# Side-chain swaps in an antibody against ribosomal protein bS6

The target was bS6, a protein of the small subunit of the bacterial ribosome. The site was a mostly helical surface with adjoining loops and a short stretch of strand, and the binder was an antibody Fv. The structures and binding effects described here may be plausible, but all were computed and none was measured.

Target sequence: MVSERASKQASKVEDVQLRDYELVVITSPEVEDEKLETTIDNISQFITEKGGIISSVERWGKRRLAYPIKHFMEGSYVLTLFKLKPTLSKELEARLQISEEVLRHLLIKMSS

Starting Fv: VH: QVQLVQSGAEVKKPGASVKVSCKASGYTFTDHVINWVRQATGQGLEWMGWITTRKGNTGYAQKFQGRVTMTRNTSISTAYMELSSLRSEDTAVYYCARSEYYLLGWYFDYWGQGTTVTVSS VL: QSVLTQPPSVSAAPGQKVTISCSGSSSDDGLQYVSWYQQLPGTAPKLLIYDNNKRPSGIPDRFSGSKSGTSATLGITGLQTGDEADYYCGTLEYSDTLIVVFGGGTKLTVL

The predicted pose of the binder on its target:
């Protein structure tokens, strides 16, 4: 069946194409401005080094959390809009899991 | 001044469990990830897993998934690795290592002295 | 899954220069950020090089690192008998999960 192999090839091509993402990162309020900027720069550098494209980086400042995370009642919010291959976005999430200064992250694949 | 001091040597029988401790000093424990690496006699380094000390997240090498548990107690700056269902091939020196953690780079800047675990019948 | 390939051994005379290679098997981007470790007999590993070519404080500049494509190289000049050790490369890899991969190690003999 030709469509099954063509469908597999089309799926592989689609998987290697860049997708649009929105990443919200919430950092510990104990993080100094310099370390916060380093974290933001490292996220951007990971994306660009892996062939992605940064659309914007928006610093929303400190905001109260809906519920405490690790005893913190607030955190610093940073929004990054970018394009990246889907497999690399999974890797970015795994690396954010390890980052001690990151209390939480939310990665959303934008439809298109 | 950074130090990682591990618990002493252990001798275990097959089927038992071992829990190795790693006490950190000279830095803020919750700022760095702790990894566990083992080395059988005459063999290379084998990474076992990591634990985030502030968050308590873990990641384990597939080979050890289901047999290893990594924990920490932040009040005493101590990380633990427990390996269950021991076999003779688990005989090795077990190291804890501090990693400098950031998205771009990952390296082990300080290592514990190692804990010899011998599994014999 | 990923394998970092190192030669099993290298040797050179005191005062000479030696290089140790570390090759990745990844087909995408090759090695990203490589670290190098020295393990003297009977001791824990010690960091020599991080981020491909950076030295931590206390490591003499006769130790150097470089990376090209899927290959990384540790260079040691002015070889001393105290450099006789096992040397490991390491990197962070992703394949469904994030893991650390070490090379198989290289025994340096100083003749």

Binder residues are marked heavy or light, and all others belong to the target. Numbering runs sequentially along each chain, without an antibody scheme. Each design was compared with the parent, meaning the best design up to that point.

## 1. Light Y94A

Light Y94A, in CDR-L3, was predicted to weaken binding greatly. The tyrosine had rested against target K90, E91 and A94, whereas the alanine design could not be placed reliably. A broad ring can cover a helix surface that a methyl group cannot, which may explain the loss. The starting design remained the parent.

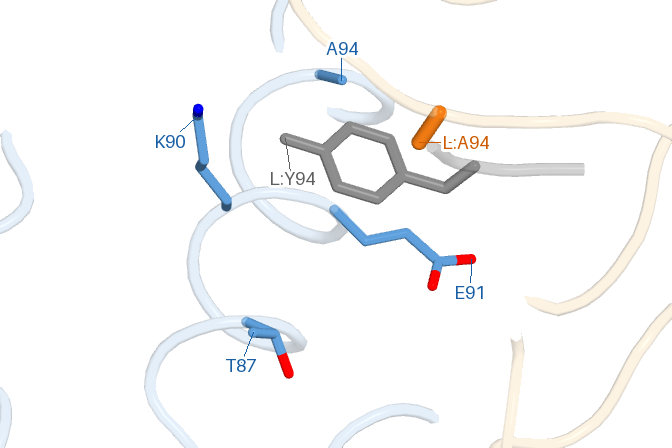
Light Y94A, with the old side chain in gray, the new one in orange, and target T87, K90, E91 and A94 in blue. Each close-up shows one of several predicted models, with close polar atoms joined by dashes; the text counts only contacts that most of the models share.

## 2. Light L92F

The calculation disfavored light L92F, also in CDR-L3, and the swap was dropped. The leucine had only grazed target R95, and with phenylalanine the modelled pose was uncertain. The larger ring may have crowded the loop, but the contacts did not establish a cause.

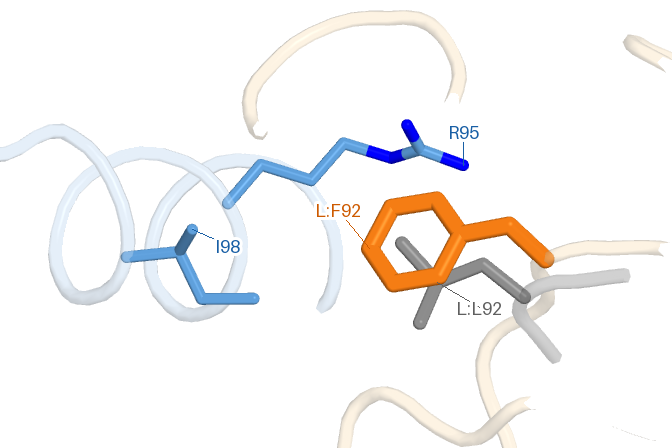
Light L92F beside target R95 and I98.

## 3. Light N53D

Predicted binding was essentially unchanged by light N53D. Neither side chain at this CDR-L2 position touched the target consistently, so the added negative charge probably had little to act on. Elsewhere, heavy L103 gained contact with target F46, and heavy L104 formed a backbone hydrogen bond to R95, without net benefit. The parent stayed.

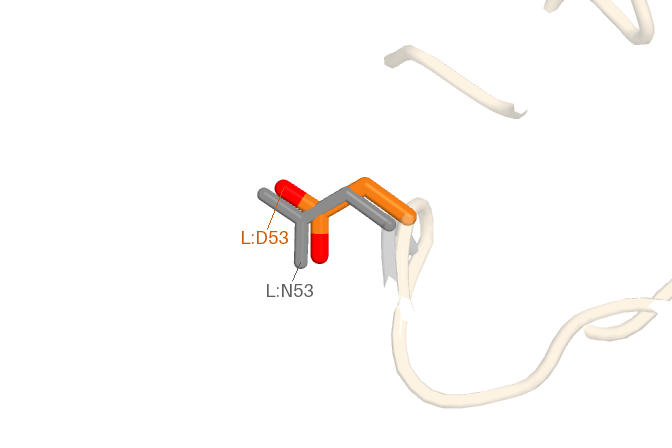
Light N53D, with no target residue near enough to be drawn.

## 4. Heavy L103F

Predicted affinity rose with heavy L103F in CDR-H3. The leucine had nestled among target N42, I43, R95 and L96, with a backbone hydrogen bond to R95. Phenylalanine kept all of these and also reached F46 and L92, suggesting that its ring better filled a largely nonpolar hollow between the helices. Although heavy K55 lost a backbone hydrogen bond to target K70, this design became the parent.

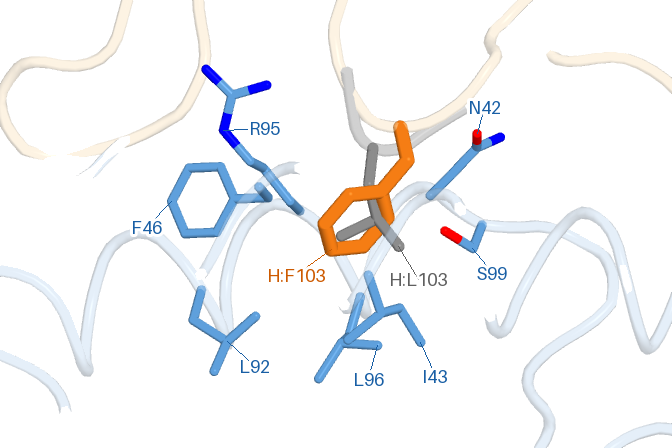
Heavy L103F among target N42, I43, F46, L92, R95 and L96.

## 5. Heavy Y101R

Heavy Y101R, in CDR-H3, was inferior by the score and was not kept. The tyrosine had lain against target R95, I98 and S99 and hydrogen-bonded to the R95 backbone. Arginine instead touched E100 and formed a salt bridge with E101, but it also came close to the positive charge of K35. That repulsion may have outweighed both the salt bridge and the contacts gained by heavy L104 and light Y33.

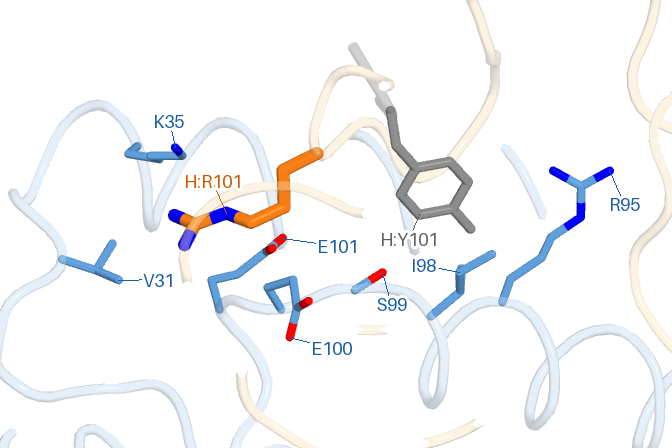
Heavy Y101R with target K35, R95, I98, S99, E100 and E101.

## 6. Heavy V33P

The CDR-H1 swap heavy V33P was predicted to strengthen binding and was carried forward. Proline leaned on target E100 just as valine had, while heavy K55 picked up a contact with target L103. Proline restricts the backbone and may have steadied a useful loop shape, though the local contacts did not explain the gain.

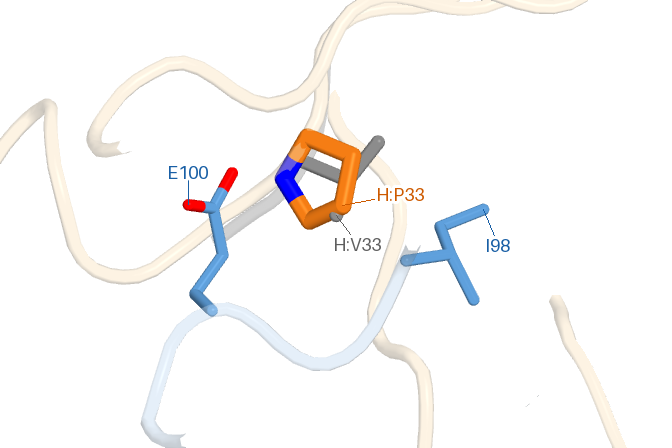
Heavy V33P next to target I98 and E100.

## 7. Heavy P33K

With heavy P33K, predicted affinity fell. Lysine traded the contact with target E100 for packing against I98 and a hydrogen bond to its backbone. Light Y33 gained a hydrogen bond to target E49, but heavy R54 lost one to the E100 backbone. A long, flexible, charged side chain may have fitted this spot less well than a compact one, and the proline was retained.

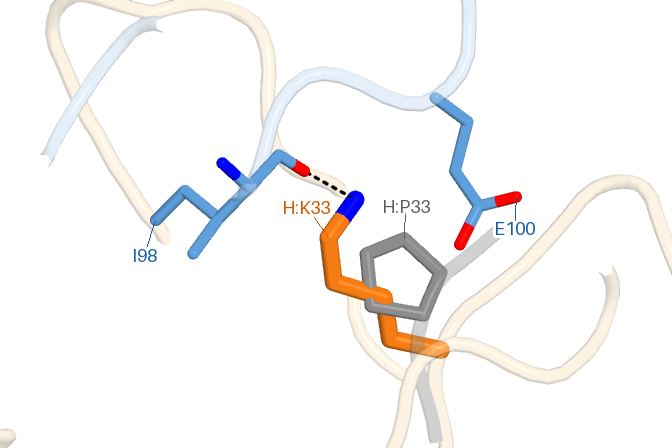
Heavy P33K next to target I98 and E100.

## 8. Heavy Y101T

Heavy Y101T was about level with the parent by the score and was not adopted. Threonine gave up the tyrosine's interactions with target R95 and I98, still touched S99, and added a backbone hydrogen bond to K35. The aromatic ring therefore seemed dispensable here.

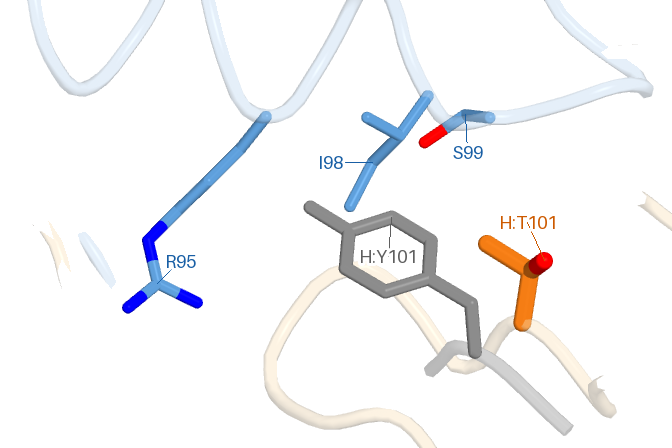
Heavy Y101T alongside target R95, I98 and S99.

## 9. Heavy Y101K

Heavy Y101K left predicted binding roughly unchanged, so the parent stood. Lysine made no lasting contact to replace those with target R95, I98 and S99. Meanwhile, light Y33 gained a hydrogen bond to E49, and heavy K55 lost touch with target L103. Since lysine was tolerated, arginine's earlier penalty probably reflected where its charge sat, although that swap was made in a different parent.

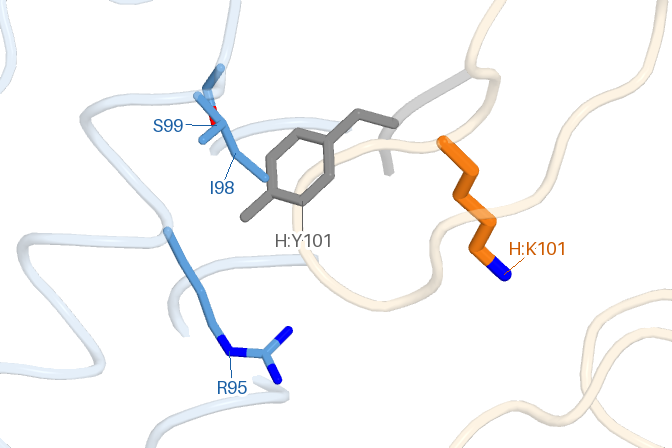
Heavy Y101K alongside target R95, I98 and S99.

## 10. Light L31Y

The calculation was largely indifferent to light L31Y in CDR-L1. Leucine had touched target E49, while tyrosine found no consistent partner, suggesting that this contact contributed little. The leucine stayed.

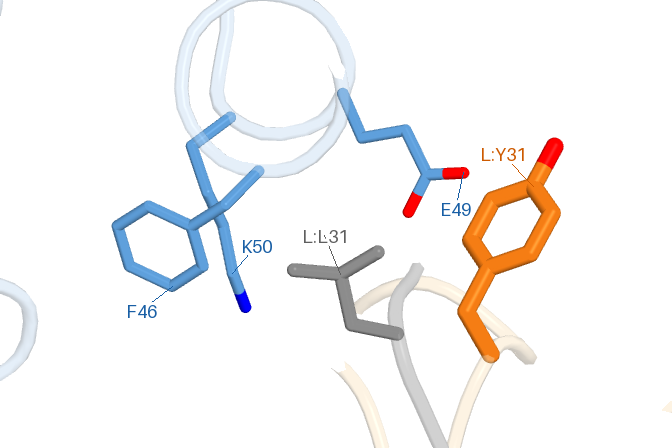
Light L31Y near target F46, E49 and K50.

## 11. Light Y94N

Predicted binding was reduced by light Y94N, and the swap was discarded. Where tyrosine had covered target K90, E91 and A94, asparagine only brushed E91. A new hydrogen bond from heavy N57 to target Q97 apparently could not make up for the lost packing.

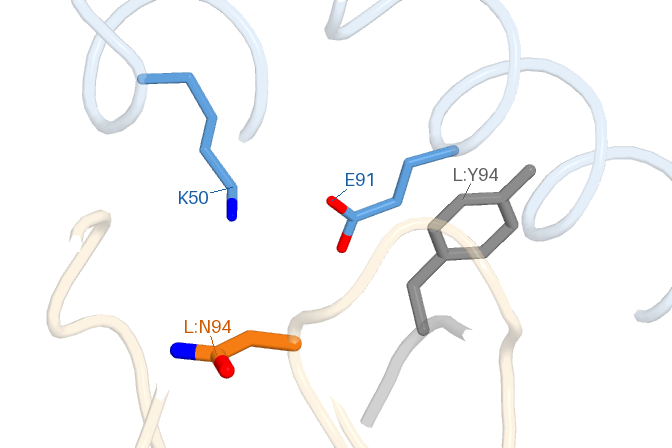
Light Y94N near target K50 and E91, with the old binder laid onto the new pose.

## 12. Light Y94P

Light Y94P was disfavored by the calculation, leaving the parent in place. Proline made only glancing contact with target K50, E91 and R95, although light D96 now reached K90 and heavy N57 hydrogen-bonded to Q97. Like alanine and asparagine, proline lacks the tyrosine's broad aromatic face, the likeliest common reason for these losses.

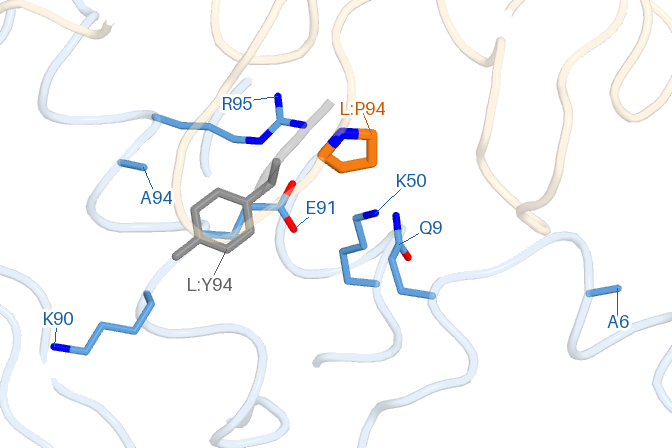
Light Y94P with target K50, K90, E91, A94 and R95.

## 13. Heavy L104A

Heavy L104A, in CDR-H3, was predicted to weaken binding and was set aside. Leucine had sat against target Q45 and F46, whereas alanine merely skimmed R95. Nearby heavy Y102 also lost its backbone hydrogen bond to target N42. The leucine's nonpolar bulk probably helped hold the loop against that helix.

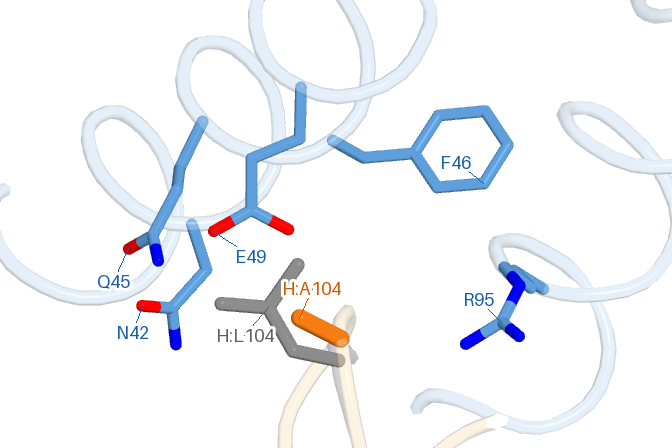
Heavy L104A with target N42, Q45, F46, E49 and R95.

## 14. Heavy S99M

Heavy S99M, in CDR-H3, was superior by the score and was kept. Serine had made no stable contact, but the longer methionine reached target I98, plausibly burying more of that hydrophobic side chain. Light Y33 also gained a hydrogen bond to target E49, while heavy Y101 lost its bond to the R95 backbone.

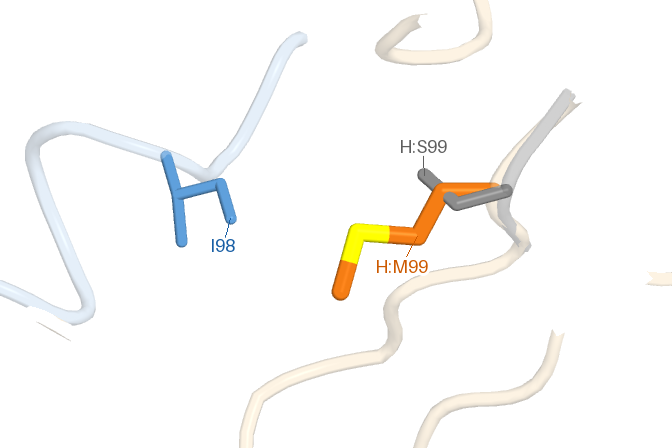
Heavy S99M beside target I98.

## What the predictions favor

The best design combined heavy V33P/S99M/L103F. It was far superior to the start by the score, and its interface was modelled with confidence.

Final Fv: VH: QVQLVQSGAEVKKPGASVKVSCKASGYTFTDHPINWVRQATGQGLEWMGWITTRKGNTGYAQKFQGRVTMTRNTSISTAYMELSSLRSEDTAVYYCARMEYYFLGWYFDYWGQGTTVTVSS VL: QSVLTQPPSVSAAPGQKVTISCSGSSSDDGLQYVSWYQQLPGTAPKLLIYDNNKRPSGIPDRFSGSKSGTSATLGITGLQTGDEADYYCGTLEYSDTLIVVFGGGTKLTVL

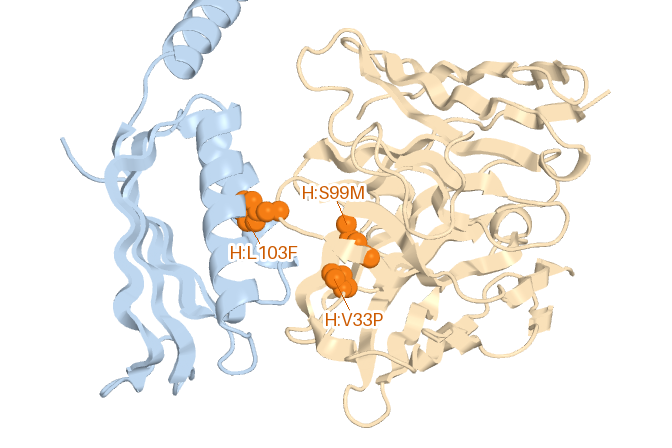
The final complex, with the target in pale blue, the binder in pale orange, and side chains that differ from the start as orange spheres.

The predictions favor generous nonpolar packing from CDR-H3: phenylalanine at heavy 103 between the helices, leucine at heavy 104 against target F46, and methionine at heavy 99 joining heavy W50 and light L98 around target I98. They also prefer a compact proline at heavy 33 and the tyrosine ring at light 94.

Polar contacts complete the modelled interface, though no swap tested them directly. Heavy T53, R54, K55 and N57 hydrogen-bond to the target stretch from L96 to V102, largely through its backbone. Salt bridges join heavy R54 to target E30 and light D29 to target K50.

Light 31, light 53 and heavy 101 appear more forgiving. The calculations argue against shrinking light Y94 or heavy L104, and against phenylalanine at light 92, lysine at heavy 33, or an arginine at heavy 101 that approaches target K35.